The target is 4-diphosphocytidyl-2-C-methyl-D-erythritol kinase from Corynebacterium glutamicum.

Target sequence: MKITAKAWAKTNLHLGVGPAHDDGFHELMTVFQTIDLFDTVTLTTLDEELVEEGSVVKQLSVTGARGVPEDASNLAWRAVDALVKRRAEKTPLSAVSLHISKGIPVAGGMAGGSADAAATLRAVDAWIGPFGEDTLLEVAAELGSDVPFCLLGGTMRGTGRGEQLVDMLTRGKLHWVVAAMAHGLSTPEVFKKHDELNPESHMDISDLSAALLTGNTAEVGQWLHNDLTSAALSLRPELRSVLQEGIRSGAHAGIVSGSGPTTVFLCESEHKAQDVKEALIDAGQVYAAYTATGPAASTADQRGAHILTVS

Starting minibinder sequence: MSRPFTAQQELEAYDILVAYEERTGTDDKDELFDELLLELRIQYGPGFSKSSIRSLLDRYMAAR

In silico complex, binder last:
């Protein structure tokens, strides 16, 4: 059996960072939206190998990126193991191999690993499920705070650590340039720098929500925000020039995506996005740039992580 | 809807522009606009329109 699933990249239209708790985690207020960059995960059963103990995953391979772990530390591997533990019947299972095709920039801020985990949960559900959506969301939250959004997709408000999700109404499509850097930032290091800088926290998304309902892209751009911006710029000063170049080239707004270093630029149209993309490449300060549209997918069943093929 | 500047925010915006000009030696209006847009978003959060920032910059340029 061979199952291929797909998951979209995410962006944060808003990322508010509240006070740190005693355990070092922050309360968040975020607005997630999918964009149409994606990874695929292919689960292939090795029907001659039954596994009675330990992980059913025999191997994991990655194409389209470097530096992605191909071992049990990968969230996709962990997603298989976590969901297999939830099965009702303990009959031996075939060993499986996983293959990840990366289309989401690896350098960070777009939740590529969480997307891979979400796609893997859908593939395992198709293989040995159904587990039910509540079980998938529970396992997703255990794997990482962004994994539940990657399962569900669309546009959602996230609270808690980002896993407490509520749908948001939007109008129209947003046109983006995604600017990837060659080297990532450590999310823990970005939050540590944020705590050192201690910027004002912005937890109110009511104006962004209203802008999304109108579909006025200039108004949406006006309300984009990321509380991690000063921390990301402190750790990666070259991002200031990248942000300024995108704005100078005609974007409505540019922000750091998540913890960065990826930046995203909201544009009035696909044509303007192509112009901004070309300008960012020509300035020579980014590793790669892509145009993308959000929310991703035109149908409800493809809104979040979903099955492409079963053979 | 555009977020209005308070009088205090306008004065602090002028301080941002003065500091940037002192640091860089530029008086290029586009560079000043880009710096102001970024720093206001960092310091005060979102909500200022490009047109309101341009108007503030125009007043700064006229007054210096």
């Amino acid at each position: 059996m061979k199952i291929t699933a797909k998951a979209w990249a995410k962006t944060n239209l808003h990322l508010g960072v509240g006070p740190a708790h005693d355990d070092g985690f922050h309360e968040l207020m975020t607005v997630f939206q999918t964009i149409d960059l994606f990874d695929t995960v292919t689960l292939t059963t090795l029907d001659e190998e039954l596994v009675e103990e330990g992980s059913v995953v025999k191997q994991l391979s990655v194409t389209g990126a470097r530096g992605v772990p191909e071992d049990a530390s990968n969230l996709a591997w962990r997603a298989v193991d976590a969901l297999v533990k939830r099965r009702a019947e303990k009959t031996p299972l075939s060993a499986v191999s996983l293959h990840i095709s990366k289309g989401i920039p690896v350098a960070g801020g777009m939740a590529g690993g969480s997307a891979d985990a979400a796609a893997t949960l859908r593939a395992v559900d198709a293989w040995i499920g159904p587990f039910g959506e509540d079980t998938l969301l529970e396992v997703a939250a255990e794997l990482g705070s962004d994994v539940p959004f990657c399962l569900l997709g669309g546009t959602m408000r996230g609270t808690g650590r980002g896993e407490q999700l509520v749908d948001m109404l939007t109008r129209g499509k947003l046109h983006w340039v995604v600017a990837a850097m060659a080297h990532g930032l450590s999310t823990p290091e970005v939050f540590k720098k944020h705590d050192e800088l201690n910027p004002e926290s912005h937890m109110d998304i009511s104006d962004l929500s209203a802008a999304l309902l109108t579909g006025n892209t200039a108004e949406v751009g006006q309300w984009l925000h990321n509380d991690l911006t000063s921390a990301a710029l402190s750790l990666r000063p070259e991002l200031r020039s990248v942000l300024q170049e995108g704005i100078r080239s005609g974007a409505h707004a540019g922000i750091v995506s998540g913890s960065g270093p990826t930046t995203v630029f909201l544009c009035e149209s696909e044509h303007k996005a192509q112009d901004v993309k070309e300008a960012l490449i020509d300035a020579g300060q980014v590793y790669a740039a892509y145009t993308a549209t959000g929310p991703a997918a035109s149908t409800a069943d493809q809104r979040g992580a979903h099955i492409l093929t079963v053979s | 809807m555009s977020r209005p500047f308070t009088a205090q925010q306008e004065l602090e915006a002028y301080d941002i522009l003065v500091a940037y000009e002192e640091r860089t030696g530029t008086d290029d209006k586009d560079e000043l606009f880009d710096e102001l847009l970024l720093e206001l978003r960092i310091q005060y959060g979102p909500g200022f329109s490009k047109s309101s920032i341009r108007s503030l910059l125009d007043r700064y340029m006229a007054a210096r």

All structures and binding outcomes here are computed predictions, not measurements.

## Step 1: Ser2, Arg41 and Tyr44

Q: Is Ser2→Gln + Arg41→Phe + Tyr44→Phe in the binder predicted to compromise binding relative to the starting design?

A: Yes, it compromises it. Arg41, in the binder's second helix, hydrogen-bonds to the backbone of target Gly221 and Leu224. Phe41 lies against target His225, Thr229 and Ile255 but cannot donate such bonds, a plausible cost. Position 44 loses its backbone hydrogen bond to target His202, and binder Ile42 leaves target Thr229. Position 2 only grazes target Gln222 either way. We keep the starting design.

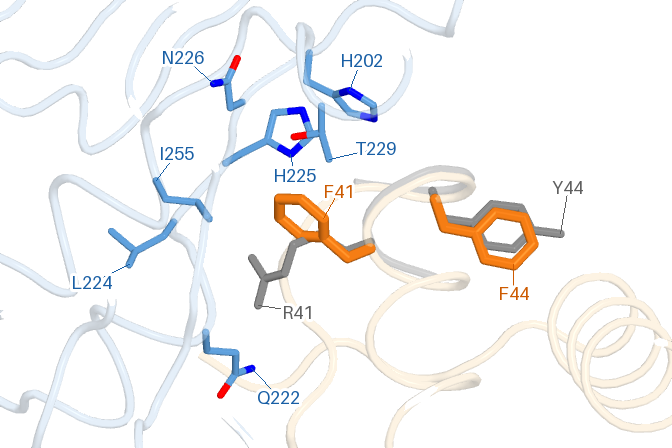
Arg41→Phe and Tyr44→Phe near target His202, Leu224, His225 and Thr229, with old side chains gray, new ones orange and target residues blue. In every panel, a dashed line is a polar contact in that particular model; the text follows the consensus of the predictions, so the two can differ.

## Step 2: Phe33, Arg41 and Ser49

Q: Say we engineer Phe33→Ile + Arg41→His + Ser49→Ala into the binder. Predicted gain, loss, or no real change?

A: A large loss, with no reliable placement on the target. Phe33 has no stable target contact to lose and Ser49 only brushes target Gln222, so suspicion falls on histidine, probably too short to replace arginine's backbone bonds.

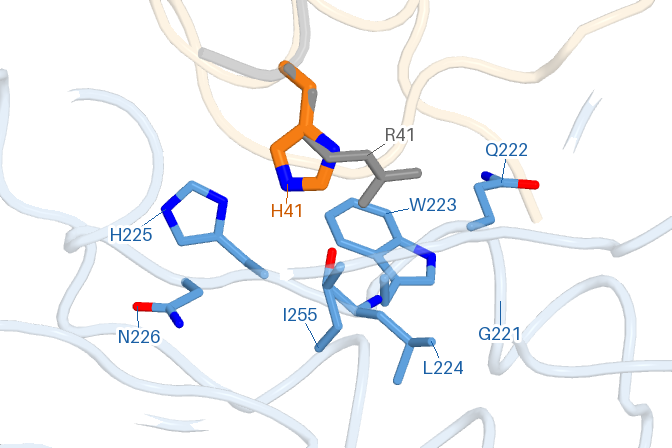
Arg41→His, laid onto the earlier design's pose, near target Gly221 and Leu224.

## Step 3: Arg3 and Arg41

Q: Would the binder be expected to bind better or worse after Arg3→Ile + Arg41→Leu?

A: Far worse, and the modelled pose is uncertain. Arg3, in the opening loop, sits only lightly against target Gln222 and Trp223. Leucine's side chain offers no hydrogen bonds, again suggesting that position 41 needs a long donor.

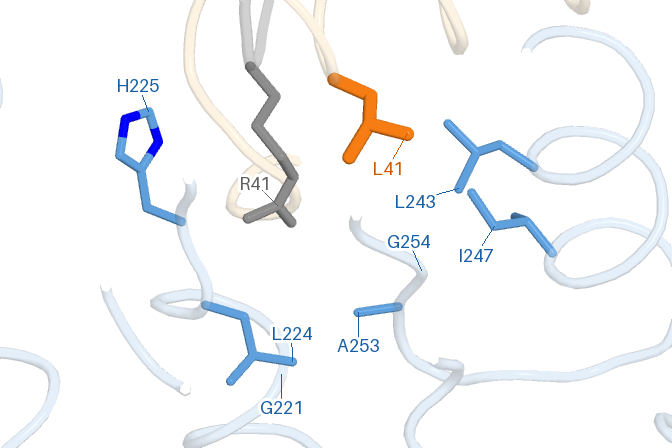
Arg41→Leu near target Gly221, Leu224 and His225.

## Step 4: Leu38 and Pro46

Q: Is the Leu38→Gln + Pro46→Tyr variant expected to keep, gain or lose binding?

A: It is likely to lose a great deal, and no trustworthy pose emerges. Leu38, in the second helix, rests against target Leu233 and Arg240, while the loop residue Pro46 rests against target Trp223 and His225. Either a polar amide in the greasy patch or a bulky ring in the loop could be responsible.

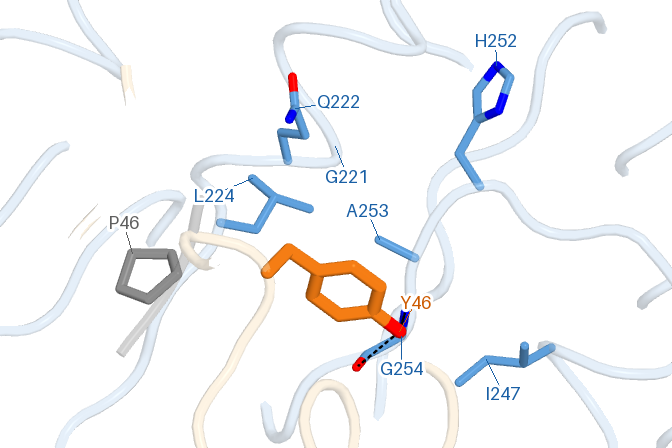
Pro46→Tyr with target Gly221, Gln222, Leu224 and His252.

## Step 5: Asp34 and Glu39

Q: Is it correct that the Asp34→Glu + Glu39→Asp variant outperforms the starting design in predicted binding?

A: Correct. Both second-helix positions keep their salt bridges, 34 with target Arg248 and 39 with target Arg240. The longer Glu34 still contacts target Gln244 and now also lies along Arg248. Adjusting reach while preserving charge may improve the fit. Both substitutions carry forward.

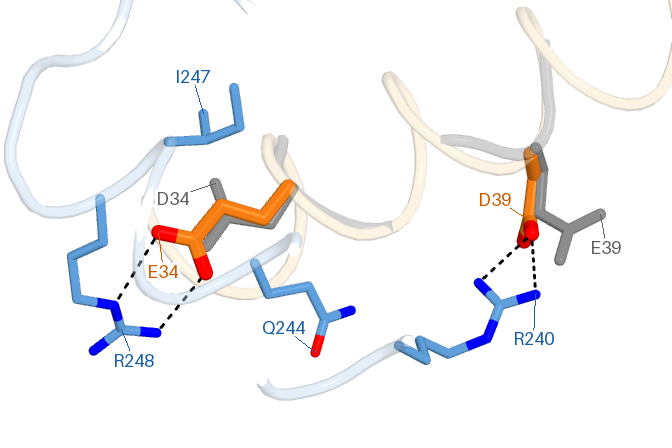
Asp34→Glu and Glu39→Asp beside target Arg240, Gln244 and Arg248.

## Step 6: Arg3, Pro46 and Lys50

Q: Does Arg3→Gln + Pro46→Ile + Lys50→Glu compromise predicted binding relative to the best design so far?

A: Yes, severely, leaving no dependable pose. Lys50, in the third helix, hydrogen-bonds to the backbone of target Ala251 and leans on His252, and glutamate cannot donate that bond. Proline's fit against target Trp223 and His225 is also at stake, along with Arg3's faint contact with target Gln222.

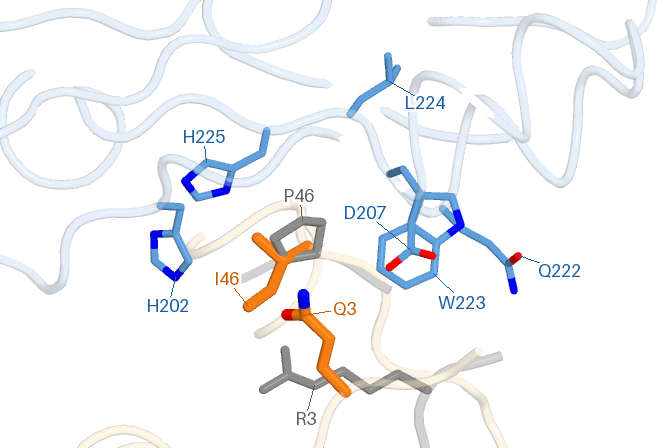
Pro46→Ile and Arg3→Gln near target Gln222, Trp223 and His225.

## Step 7: Tyr14 and Leu38

Q: Suppose we introduce Tyr14→Asp + Leu38→Ile. Gain, loss, or no real change in predicted binding?

A: Gain. Position 14, in the first helix, makes no lasting target contact in either form. Leu38 contacts target Arg240 and Leu243, whereas Ile38 contacts Arg240 and Ile247. Elsewhere, binder Arg3 settles against target Trp223, binder Tyr20 hydrogen-bonds to target Gln244, and binder Asp28 pairs with target Arg248. Isoleucine's branching may seat the helix better, though the substitutions are not separated. We keep both.

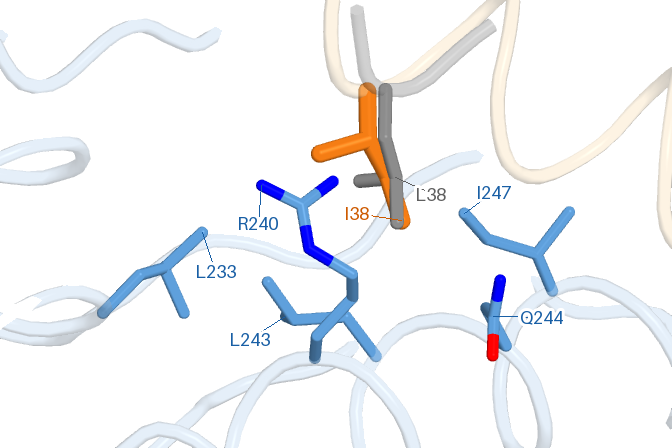
Leu38→Ile among target Leu233, Arg240, Leu243 and Ile247.

## Step 8: Tyr44 and Pro46

Q: After Tyr44→Ile + Pro46→Asn, should we expect better or worse binding?

A: Much worse, with no convincing pose. Tyr44 by now only skims target His202, while Pro46 sits against target Trp223 and His225. Losing proline's rigidity may loosen the loop, though a β-branched residue at the helix's end could also disturb it.

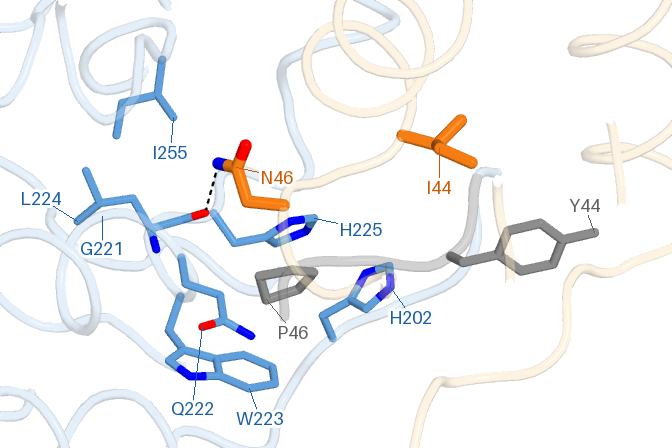
Pro46→Asn and Tyr44→Ile near target His202, Trp223 and His225.

## Step 9: Ile38 and Gly45

Q: What is predicted for Ile38→Ala + Gly45→Ala: binding kept, gained or lost?

A: Lost, by a wide margin, and the binder's placement is unresolved. Alanine is probably too small to fill Ile38's place against target Arg240 and Ile247. Gly45 hydrogen-bonds through its backbone to target His202, and an added methyl may strain that loop.

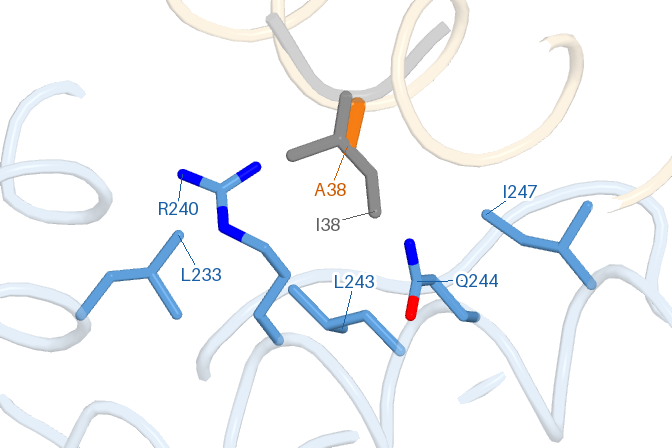
Ile38→Ala, laid onto the earlier design's pose, near target Arg240, Leu243 and Ile247.

## Step 10: Glu31 and Ile38

Q: Is it fair to say that Glu31→Asp + Ile38→Val beats the best design so far in predicted binding?

A: No, it falls far short. Asp31, in the second helix, forms a salt bridge with target Arg248, which Glu31 only approaches. But valine, one carbon smaller than isoleucine, merely grazes target Arg240, Gln244 and Ile247. Binder Tyr20 also loses its bond to target Gln244, and binder Glu35 its packing against target Arg240. An underfilled patch at 38 is the likelier cause.

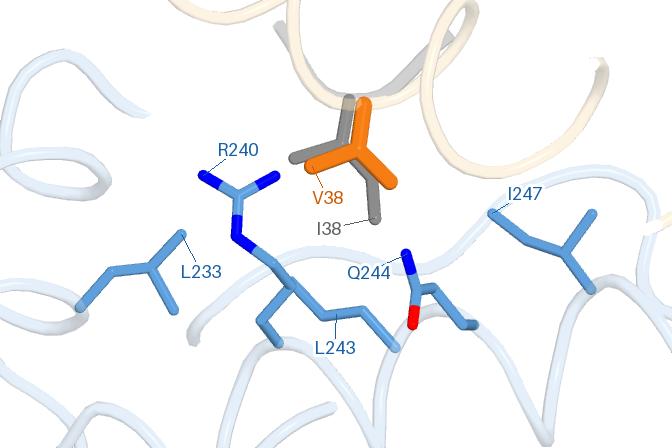
Ile38→Val near target Arg240, Gln244 and Ile247.

## Step 11: Glu10 and Glu34

Q: Is Glu10→Lys + Glu34→Ala expected to compromise binding?

A: No, it is an improvement. Ala34 gives up the salt bridge with target Arg248 but stays against Gln244 and Ile247. Binder Phe33 now reaches target Ile247, and binder Ile38 gains target Gln244, although it and Glu35 lose packing against target Arg240. The salt bridge at 34 thus looks dispensable, and a small helix-favoring residue may let the surfaces settle together. Position 10 stays clear of the target but could act indirectly. Both substitutions carry forward.

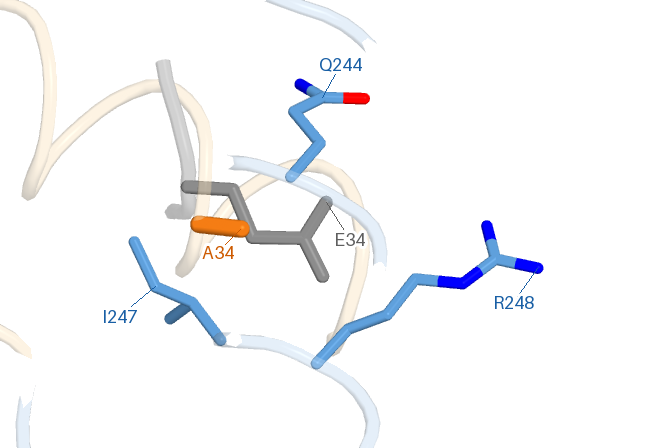
Glu34→Ala beside target Gln244, Ile247 and Arg248.

## Step 12: Ala34 and Glu35

Q: Say we build in Ala34→Ser + Glu35→Val. Does the prediction show gain, loss, or no real change?

A: No real change. Serine preserves alanine's contacts with target Gln244 and Ile247. Valine gives up Glu35's salt bridge with target Arg240 and hydrogen bond to Gln244, so those appear expendable here, unless serine compensates. Neither substitution is kept.

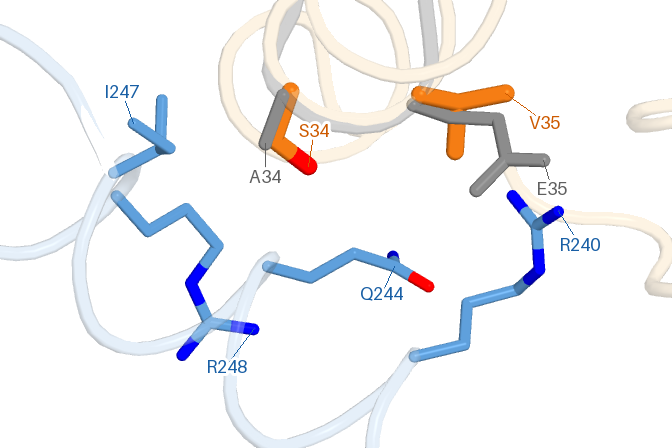
Ala34→Ser and Glu35→Val near target Arg240, Gln244 and Ile247.

## Step 13: Tyr20, Glu31 and Tyr44

Q: Would modelled binding be better or worse after Tyr20→Ile + Glu31→Asp + Tyr44→Met?

A: Better. Ile20 loses tyrosine's hydrogen bond to target Gln244, but Asp31 supplies one while keeping the salt bridge with target Arg248. Met44, like tyrosine, only brushes target His202. Binder Met1 gains backbone hydrogen bonds to target Glu219 and Trp223, and binder Ser2 bonds to target Gln222. Meanwhile binder Phe33 leaves target Ile247, and binder Gly47 loses a bond to Gln222. Asp31's presence here suggests that valine drove the loss in step 10. All three substitutions carry forward.

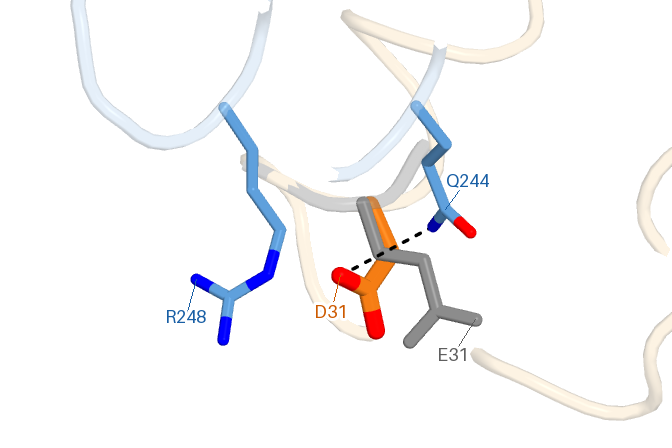
Glu31→Asp beside target Gln244 and Arg248.

## Step 14: Arg41 and Pro46

Q: Is the Arg41→Gln + Pro46→Asn variant likely to keep, gain or lose predicted binding?

A: It is likely to lose heavily. Gln41 drops the backbone bonds to target Gly221 and Leu224 and only grazes Gly254. Asn46 retains proline's contacts with target Trp223 and His225 and adds a hydrogen bond to the Leu224 backbone. The visible loss is at 41, where polarity without arginine's reach seems insufficient, though a more flexible loop may contribute.

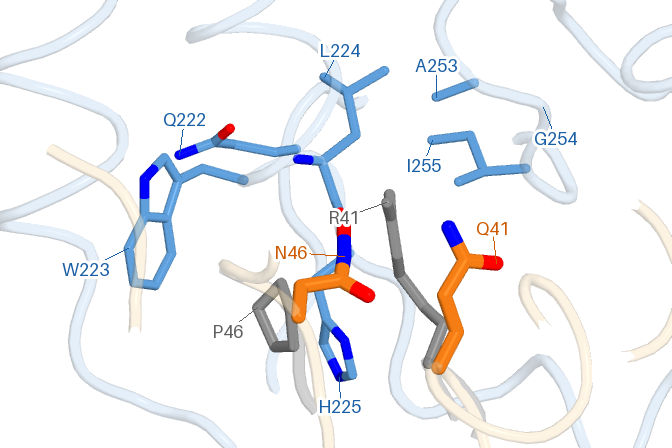
Pro46→Asn and Arg41→Gln near target Trp223, Leu224, His225 and Gly254.

## Step 15: Ile38 and Ser49

Q: Is it correct that Ile38→Leu + Ser49→Glu is predicted to outperform the best design so far?

A: Incorrect; it underperforms badly. Ile38 spans target Leu243, Gln244 and Ile247, while leucine keeps only Leu243. Glu49 lies more firmly against target Gln222 than serine does, and binder Gly47 regains a bond to Gln222 as binder Ser2 loses its own. Together with step 7, this suggests that shape matters at 38 as well as size, although Glu49 may share the blame.

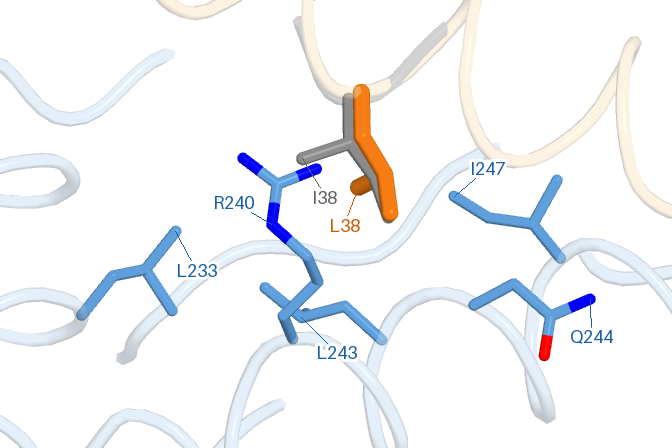
Ile38→Leu among target Leu243, Gln244 and Ile247.

## Step 16: Glu35 and Phe48

Q: Does Glu35→Ile + Phe48→Val compromise binding in the prediction?

A: Yes, greatly. Ile35 keeps contact with target Gln244 but abandons Arg240, salt bridge included. Binder Arg41 trades its bond to the backbone of target Gly221 for one to His252, and binder Met1 loses its bond to target Trp223. Since the variant with Val35 held level, the lost salt bridge is an incomplete explanation. Position 48 only skims target Gln222 in either form, so the smaller valine may instead unsettle the binder's own loop.

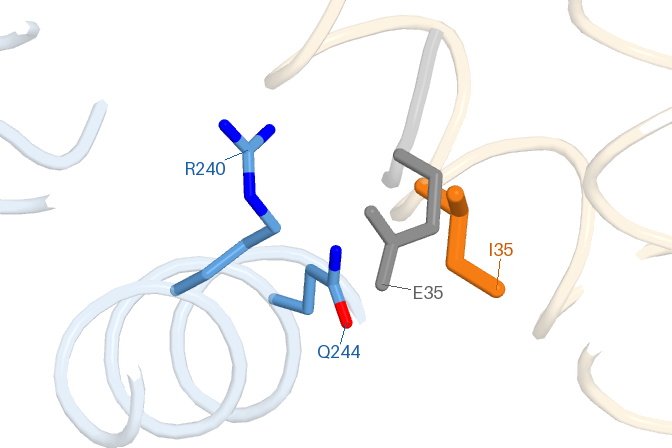
Glu35→Ile near target Arg240 and Gln244.

## What the predictions favor

The best design overall comes from step 13. It is predicted to bind far better than the start, with a confidently modelled interface, and carries Glu10→Lys + Tyr14→Asp + Tyr20→Ile + Glu31→Asp + Asp34→Ala + Leu38→Ile + Glu39→Asp + Tyr44→Met.

Final sequence: MSRPFTAQQKLEADDILVAIEERTGTDDKDDLFAELLIDLRIQMGPGFSKSSIRSLLDRYMAAR

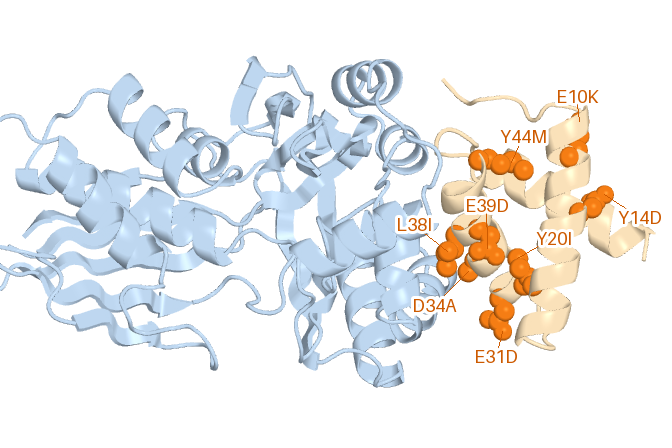
The final complex, with the target pale blue, the binder pale orange and side chains that differ from the start as orange spheres.

No substitution is tested alone, so preferences at single positions are inferences. The predictions favor a second helix with a nonpolar face: Ile38 against target Leu243, Gln244 and Ile247, Leu37 against Ile247, Ile42 against Thr229, and a small residue at 34. Acidic side chains border this face, with binder Asp31 meeting target Gln244 and Arg248, and binder Glu35 and Asp39 meeting target Arg240. Of these, the charge at 35 appears negotiable.

They also favor long hydrogen-bond donors aimed at the target's backbone: Arg41 for Gly221 and Leu224, and, on thinner evidence, Lys50 for Ala251. Binder Pro46 sits against target Trp223 and His225, while binder Gly47 and the N-terminus hydrogen-bond around target Gln222.

The changes to avoid are replacing Arg41 or Pro46 and putting a smaller, polar or differently branched residue in place of Ile38, since every variant that does so is predicted to bind worse.